Side-chain recognition in an antibody Fv designed against a DNA ligase family protein

The starting design was an antibody Fv directed at an ATP-dependent DNA ligase family domain-containing protein from Micrococcaceae. Every structure and every effect on binding was computed by a predictive model, not measured.

Target sequence: MKWDGFRTVCLVGTGGVSLMSRQNKDLGRYFPDLVVAAAEQIPPGCVVDGEAVIWSGGRLDFDALQRRLVTSKAALPALVRELPASFVAFDVLAVAGHDTRMVPLSERRALLEELARDWSAPLTSPP

Starting design: VH: QVQLQESGPGLVAPSQSLSITCTVSGFSLTDRSVNWVRQPPGKGLEWLGMIRHDGETYYNSALKSRLSISKDNSKSQVFLKMNSLHTDDTARYYCARRKHFSMKYWGQGTTVTVSS VL: DIVLTQSPASLSASVGETVTITCRASGNIIKTLAWYQQKQGKSPQLLVYYISSLADGVPSRFSGSGSGTQYSLKINSLQPDDFGSYYCQHRSEGLTTFGGGTKLEIK

Here is the predicted structure of the unmutated complex.
């Protein structure tokens, strides 16, 4: 898959979850479904690189994803239920508070795969 | 609160099959995996296998020909079956749930004695 | 398959001493190494995960370290409550392996 989502860095800390865009904007208020899932399923001290996506009609739906950004606070819960988002993880940038960016890619992939082995929707990690 | 509890037969004859049930509460089996670990008397811990939320299973390679793990999500139960028992299979059997990379939540375990 | 060899198999030490337990892997492992404490008659308890991160409620006198094939658990200033068995654990590709254990006896 390519360019059908928002590239997003998920930072899980003791103070909560941040979903940071490429432009360093926090998307968390638009993706409460992803924030809740990350808080529950990703350990504090981890930073995970991936994409926020929405599936609709068996395809990635970028327009549905963009609707999140323009939907009112009052209407957002219904949109989340109708068109749930997913987070597709590609890399791990920190684990247990330790920066992993200097760790070889193969080792980072192995760490991500073990981290993700118990994940359930909306968190995923493709092979 | 996350809880796991094992129940098993206590005493089983050699060459027969062992069946143990792990009943869980405080989480859904559709959300989390469950692991099985055993400990022979006076010896160390041995991982047996696990079952994921989606039903995929992983087994200790040395034992996998004799092991089967299954579950019933609606009853919050995970089942361990082991065939062709030996006296060496005498152990305390635990179910456990991971948090992150490691098993944080453990049952009390149930003792199974394999003896004629 | 990775084998974890712990040493020593058993160890006696006095309250207040510092002890180190080692775990050697048969090949390089990823950073998923954990340590468990098991007191007699009880279920195992997680002490350390990701090599050096303490589980909730674990006193700072416990510390884990290591890389490659060599890993250690250090217990500073032993307390009476620290006796029992200790196990290292590694997980990769969905498979879990425990070390053989170290029995720590106080005094």
């Amino acid at each position: 898959m390519k360019w059908d989502g928002f590239r997003t860095v998920c930072l899980v800390g003791t103070g909560g979850v941040s979903l940071m865009s490429r432009q360093n904007k926090d998307l968390g208020r638009y993706f409460p479904d992803l924030v809740v899932a990350a808080a529950e399923q990703i350990p504090p001290g981890c930073v995970v690189d991936g994409e926020a996506v929405i599936w609709s009609g068996g395809r990635l739906d970028f327009d549905a994803l963009q609707r999140r950004l323009v939907t009112s606070k009052a209407a957002l819960p219904a949109l989340v239920r109708e068109l749930p988002a997913s987070f597709v993880a590609f890399d791990v940038l920190a684990v247990a508070g330790h920066d992993t960016r200097m760790v070889p890619l193969s080792e980072r992939r192995a760490l991500l795969e073990e981290l993700a082995r118990d994940w359930s929707a909306p968190l995923t990690s493709p092979p | 609160q996350v809880q796991l509890q094992e129940s098993g037969p206590g005493l089983v004859a050699p060459s027969q099959s062992l069946s143990i049930t792990c009943t869980v509460s405080g989480f859904s089996l559709t959300d989390r995996s469950v692991n099985w670990v055993r400990q022979p008397p006076g010896k160390g811990l041995e991982w047996l296998g696990m079952i994921r939320h989606d039903g995929e299973t992983y087994y200790n390679s040395a034992l996998k020909s004799r092991l089967s793990i299954s579950k019933d999500n609606s009853k919050s139960q995970v089942f361990l079956k082991m065939n062709s028992l030996h006296t060496d299979d005498t152990a305390r059997y635990y179910c456990a749930r991971r948090k992150h990379f490691s098993m944080k939540y453990w049952g009390q375990g149930t003792t199974v004695t394999v003896s004629s | 398959d990775i084998v974890l060899t712990q040493s020593p198999a058993s160890l006696s030490a006095s309250v207040g001493e510092t002890v180190t337990i080692t775990c050697r892997a048969s090949g390089n492992i990823i950073k998923t190494l954990a340590w468990y404490q098991q007191k007699q008659g009880k279920s195992p308890q997680l002490l350390v995960y990701y090599i050096s991160s303490l589980a909730d409620g674990v006193p700072s006198r416990f510390s884990g370290s290591g890389s490659g094939t060599q890993y250690s658990l250090k217990i500073n200033s032993l307390q009476p409550d620290d006796f029992g068995s200790y196990y290292c654990q590694h997980r990769s590709e969905g498979l879990t392996t425990f070390g053989g254990g170290t029995k720590l006896e106080i005094k």

Binder residues are marked HC (heavy chain) or LC (light chain), and unmarked residues belong to the target. Numbering is sequential along each chain and follows no antibody scheme.

The Fv lay across the target helix running from Glu107 to Arg117 and the loops beside it. LC Lys31 formed a salt bridge with Glu107, while LC Arg91 and the backbones of LC Glu93 and LC Gly94 converged on Glu114. HC CDR2 met Arg117 and Ser120, and HC Ser33 and HC Arg98 engaged Asp118. Nearby, HC Phe101 rested on Val95, Glu114 and Leu115, HC His100 lay against Pro43 and Pro44, and HC Arg32 paired with Glu40. This design was the first lead, and each mutant was made from the current lead and compared with it.

1. HC His100Ser/LC Thr32Ser was predicted to be strongly unfavorable for binding. The histidine in HC CDR3 had covered Pro43 and Pro44, and the threonine in LC CDR1 had touched Glu114. The mutant could not be placed reliably. Serine offers less packing surface at both sites, but the two effects could not be separated.

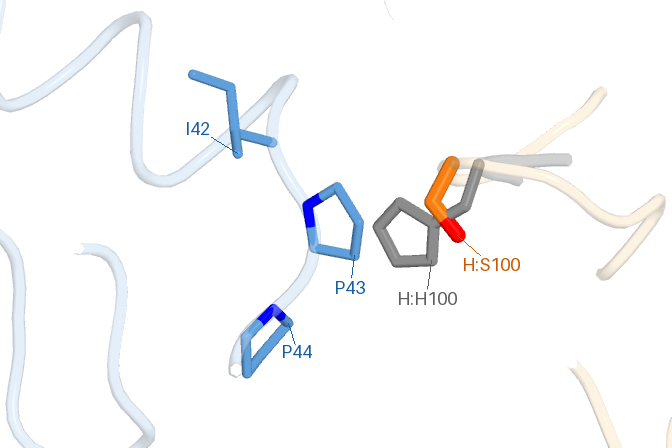
HC His100Ser beside Ile42, Pro43 and Pro44, with the old side chain in gray, the new one in orange and target residues in blue. These views use one predicted model apiece and draw its polar contacts as dashes; a bond that most other predictions lack is treated as absent in the text.

2. For this binder, HC Tyr58Gly hindered binding in the model. The CDR2 tyrosine had hydrogen-bonded to Arg117, whereas glycine made no consistent contact, and HC Met50 also lost its packing against that arginine. The ring probably helped to hold the long target side chain in place.

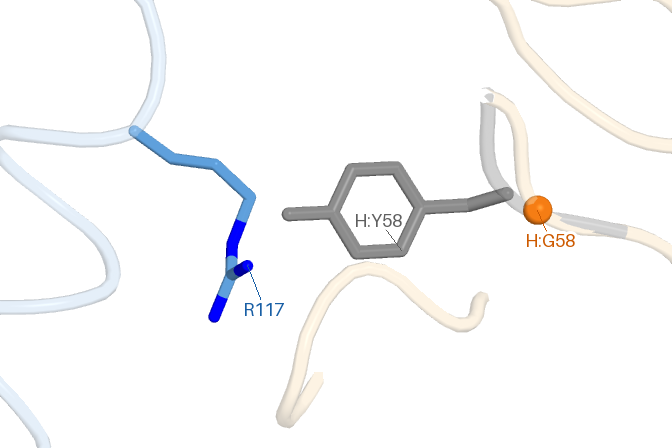
HC Tyr58Gly beside Arg117.

3. According to the prediction, the HC Ser33Asp/LC Ser52Asn mutant bound far worse than the current lead. HC Ser33 in CDR1 had hydrogen-bonded to Asp118, while LC Ser52 in CDR2 only grazed His98. No dependable complex emerged. Repulsion between the new aspartate and Asp118 is plausible, although neither edit was tried alone.

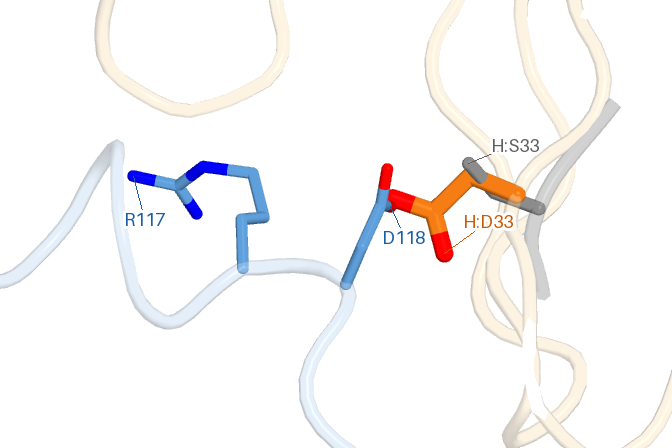
HC Ser33Asp near Arg117 and Asp118, with the mutant laid onto the earlier design's pose.

4. HC Tyr58Arg/LC Arg91Lys was computed to be unfavorable for binding. The hydrogen bond from HC Tyr58 gave way to a positive charge near Arg117. In LC CDR3, lysine remained close to that same like charge but lost the arginine's salt bridge and backbone hydrogen bond to Glu114. The HC Met50 contact and the LC Lys31 salt bridge also disappeared, so the pair apparently traded attraction for repulsion.

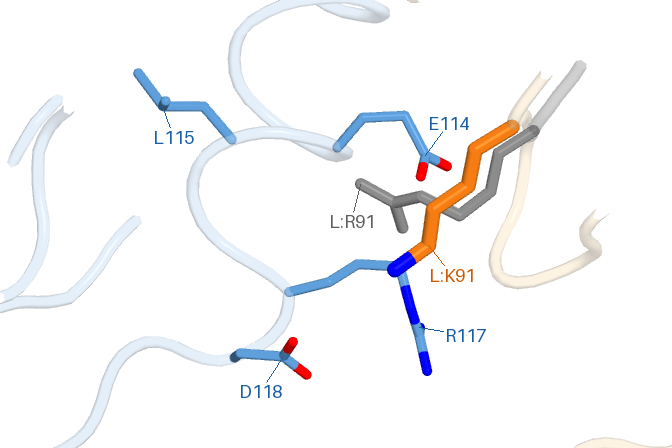
LC Arg91Lys among Glu114, Leu115, Arg117 and Asp118.

5. HC His53Tyr greatly hindered predicted binding. The CDR2 histidine had packed against Ser120, and with tyrosine the Fv found no convincing position. The longer side chain may have fitted poorly against this target loop.

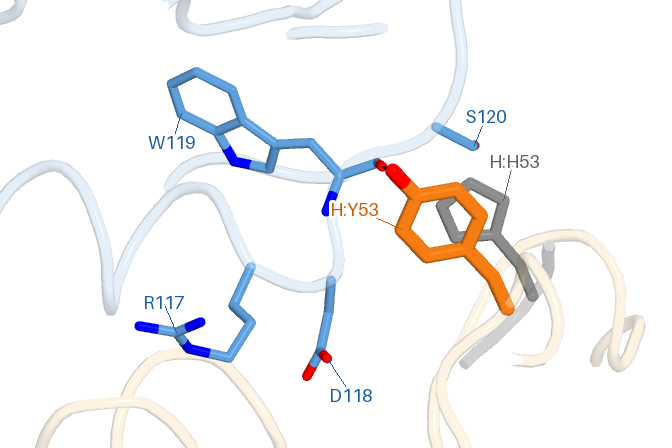
HC His53Tyr beside Arg117, Asp118, Trp119 and Ser120.

6. The LC Thr32Lys mutant was predicted to bind far worse than the current lead. Threonine had rested against Glu114, and although lysine might seem a natural partner for glutamate, no reliable complex formed. A long cation may have been hard to accommodate where LC Arg91 already engaged the acid.

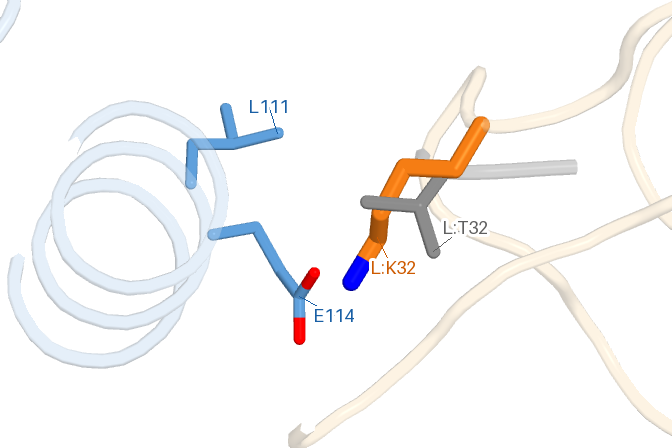
LC Thr32Lys beside Leu111 and Glu114.

7. LC Tyr49Ile/Gly94Trp was strongly unfavorable for modelled binding. The framework residue LC Tyr49 had only brushed Ala96, whereas LC Gly94 in CDR3 had made a backbone hydrogen bond to Glu114. The mutant's placement was uncertain. An indole could have crowded that close approach, but the framework edit may also have contributed.

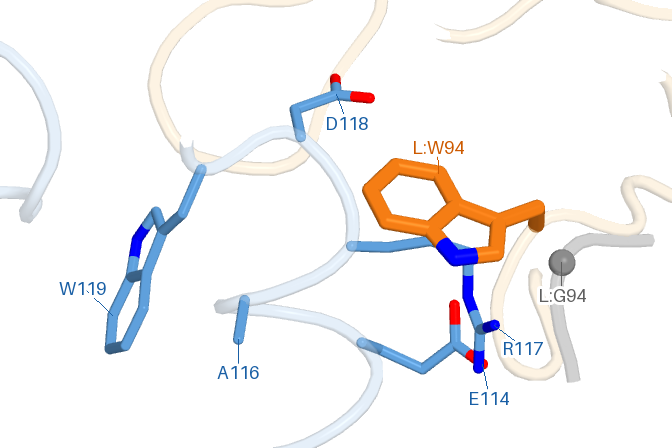
LC Gly94Trp near Glu114, Arg117 and Asp118, with the mutant laid onto the earlier design's pose.

8. For this binder, LC Gly94Ala severely hindered binding in the prediction. One added methyl group, at a residue whose backbone had bonded to Glu114, left no trustworthy complex. This suggested that the loop benefited from glycine's small size or its access to unusual backbone angles.

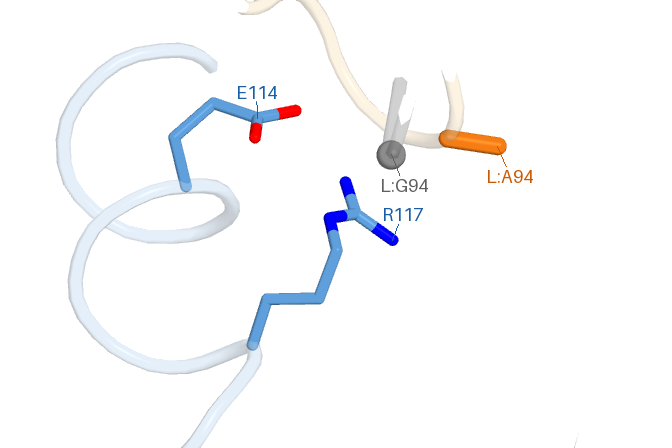
LC Gly94Ala near Glu114 and Arg117, with the mutant laid onto the earlier design's pose.

9. According to the prediction, the LC Ile30Leu/Tyr50Val mutant bound better than the current lead, and it took over that role. Leucine in CDR1 kept the contact with Ala110 and also reached Glu114. Valine in CDR2 kept Val95 and Ala96 but gave up His98, while HC Phe101 exchanged Val95 for Pro43. These aliphatic side chains may have seated the Fv better on a largely nonpolar patch, though neither could be credited alone.

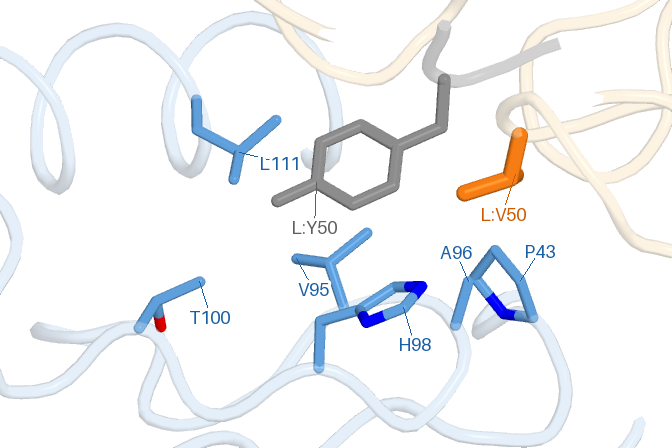
LC Tyr50Val near Pro43, Val95, Ala96 and His98.

10. HC Phe101Arg/LC Gly94Tyr was predicted to be highly unfavorable for binding. The phenylalanine in HC CDR3 had packed against Pro43, Glu114 and Leu115, and the glycine had bonded to Glu114. With a charge at the first site and a ring at the second, the model could not settle on an arrangement. Either edit could have disturbed the fit around the helix.

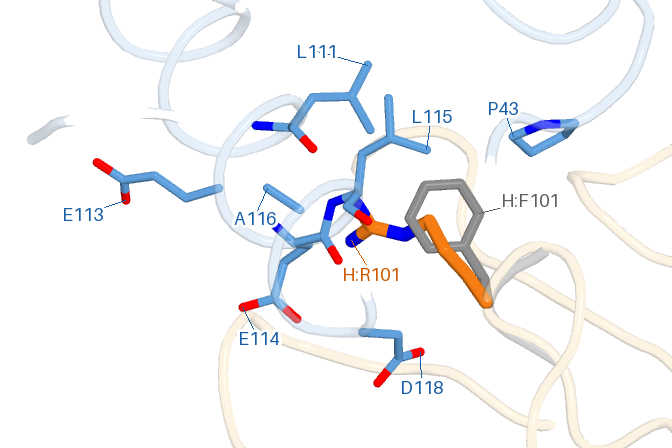
HC Phe101Arg near Pro43, Glu114 and Leu115, with the mutant laid onto the earlier design's pose.

11. HC Tyr58Glu/Arg98Gln greatly hindered computed binding. Glutamate replaced the tyrosine's hydrogen bond and packing with a salt bridge to Arg117. In CDR3, glutamine packed against Asp118, which HC Arg98 by now scarcely reached. However, HC Arg52 lost its bond to the Arg117 backbone and moved close to that residue's positive charge, and contacts with Pro44 and Ala110 vanished. The new ion pair apparently did not repay this wider rearrangement.

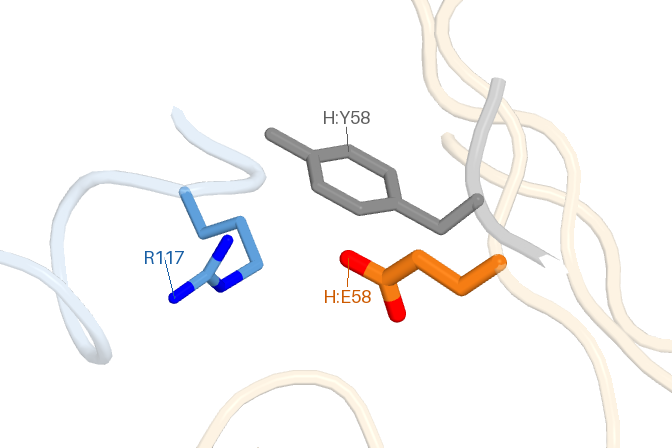
HC Tyr58Glu beside Arg117.

12. The HC Phe101Ile/LC Gly94Pro mutant was expected to bind far worse than the current lead. It yielded no credible complex. Isoleucine lacks the flat face that had met Pro43, Glu114 and Leu115, and proline lacks the backbone NH with which glycine could bond to Glu114. Their separate costs remained unknown.

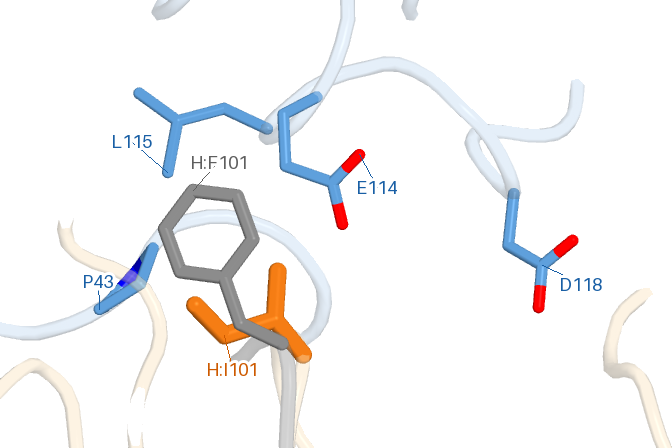
HC Phe101Ile among Pro43, Glu114, Leu115 and Asp118.

13. HC Arg98Thr was favorable for predicted binding and was carried forward. Threonine packed against Asp118, where arginine had made only marginal contact. LC Tyr49 reached Pro44 and LC Arg91 regained its bond to the Glu114 backbone, although HC contacts with Gln41, Pro43 and Pro44 were lost. Glutamine had also packed against Asp118 in mutant 11, so that contact alone did not ensure a gain. The compact threonine may have let its neighbors settle better.

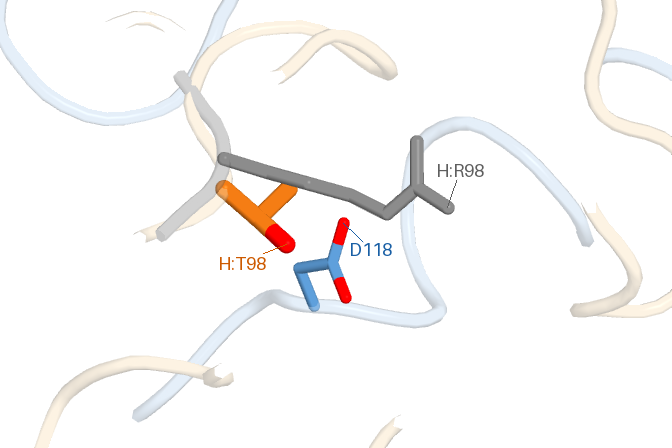
HC Arg98Thr beside Asp118.

14. For this binder, HC His100Tyr/LC Ser92Arg helped binding in the model, and the mutant became the current lead. Tyrosine kept the histidine's contacts with Gln41, Ile42 and Pro43, added Pro44 and hydrogen-bonded to the Ala39 backbone. In LC CDR3, arginine merely skimmed Glu114, as serine had. LC Tyr49 gained Pro43, while HC Tyr58 lost its hydrogen bond to Arg117. The contacts suggested a benefit from the new ring, but no mutant isolated it.

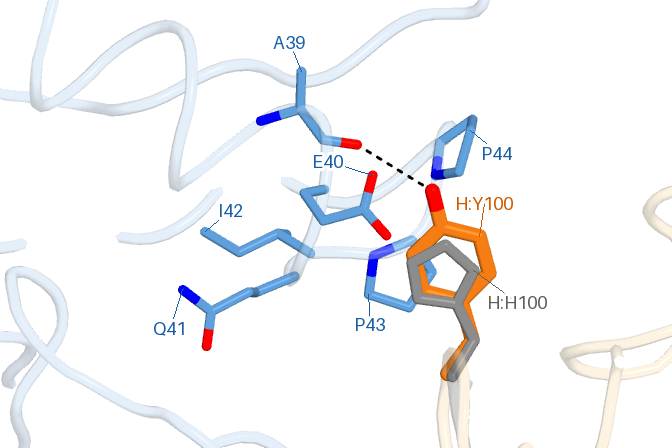
HC His100Tyr along the segment from Ala39 to Pro44.

15. According to the prediction, the HC Phe101Arg mutant bound worse than the current lead. Arginine preserved the packing against Glu114 and Leu115 and added a hydrogen bond to the Glu114 backbone. However, LC Arg91 lost its packing and salt bridge with that glutamate. A second cation may have competed with it, besides suiting Leu115 less well than a nonpolar ring.

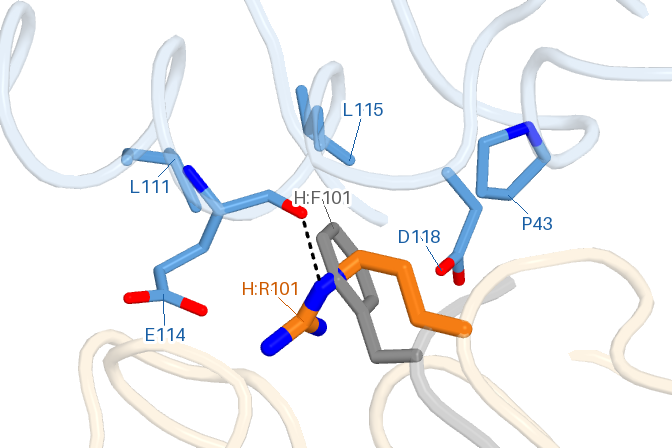
HC Phe101Arg among Pro43, Leu111, Glu114, Leu115 and Asp118.

16. HC Phe101Arg/LC Glu93Gly was computed to be unfavorable for binding. Arginine again packed against Glu114 and Leu115, and glycine in LC CDR3 kept the backbone bond to Glu114. HC Tyr58 recovered its hydrogen bond, LC Lys31 reached His98 and LC Arg91 moved away from Arg117, while LC Leu30 left Ala110. These contacts did not clearly explain the decline, though the missing phenyl ring was shared with mutant 15.

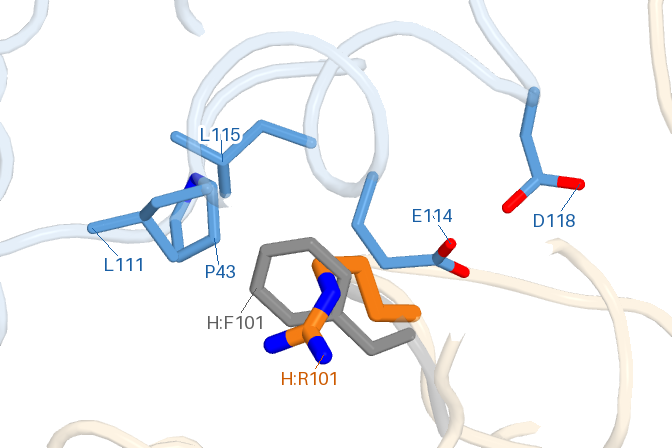
HC Phe101Arg, from the double mutant, beside Leu111, Glu114 and Leu115.

17. LC Glu93Gly/Gly94Tyr hindered predicted binding. The backbone bond to Glu114 survived at LC position 93 but not at LC position 94, where tyrosine only brushed Arg117. The HC Ser33 bond to Asp118 was lost, as was packing by HC Tyr58 and LC Arg91. The Fv could still be placed, but the added side chain probably shifted it, in keeping with the earlier replacements of LC Gly94.

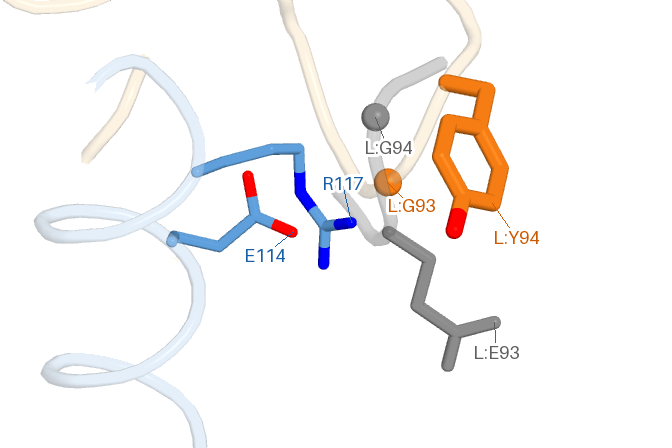
LC Glu93Gly/Gly94Tyr beside Glu114 and Arg117.

The best design overall was mutant 14, which carried HC Arg98Thr/His100Tyr and LC Ile30Leu/Tyr50Val/Ser92Arg. Its interface was modelled with confidence, and it was predicted to bind far better than the starting design.

Final design: VH: QVQLQESGPGLVAPSQSLSITCTVSGFSLTDRSVNWVRQPPGKGLEWLGMIRHDGETYYNSALKSRLSISKDNSKSQVFLKMNSLHTDDTARYYCARTKYFSMKYWGQGTTVTVSS VL: DIVLTQSPASLSASVGETVTITCRASGNILKTLAWYQQKQGKSPQLLVYVISSLADGVPSRFSGSGSGTQYSLKINSLQPDDFGSYYCQHRREGLTTFGGGTKLEIK

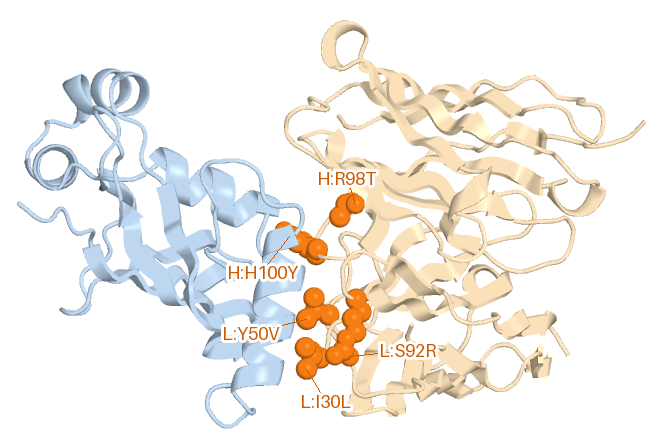
The whole final complex, with the target in pale blue, the binder in pale orange and side chains that differ from the start as orange spheres.

On this target, the predictions favored a polar anchor at Glu114 flanked by nonpolar packing. The anchor comprised an arginine at LC 91, which also paired with Asp118, and the backbone of LC 93 and LC 94, with glycine preferred at the latter. Packing came from phenylalanine at HC 101 against Leu115, tyrosine at HC 100 along Ala39 to Pro44, and aliphatic residues at LC 30 and LC 50 against Ala110, Leu111, Pro43 and Ala96. Small hydroxyl-bearing residues at HC 33 and HC 98 suited Asp118, tyrosine at HC 58 suited Arg117, and histidine at HC 53 suited Trp119 and Ser120. HC Arg32, HC Arg97 and HC Lys99 supplied salt bridges to Glu40, although no edit tested them.

The predictions argued against any side chain at LC 94, a larger ring at HC 53, loss of the ring at HC 58 and new cations at LC 32 or HC 101. Paired edits also cautioned against placing like charges next to Arg117 or Asp118. Even an opposite charge was no guarantee of better predicted binding when it unsettled the contacts around it.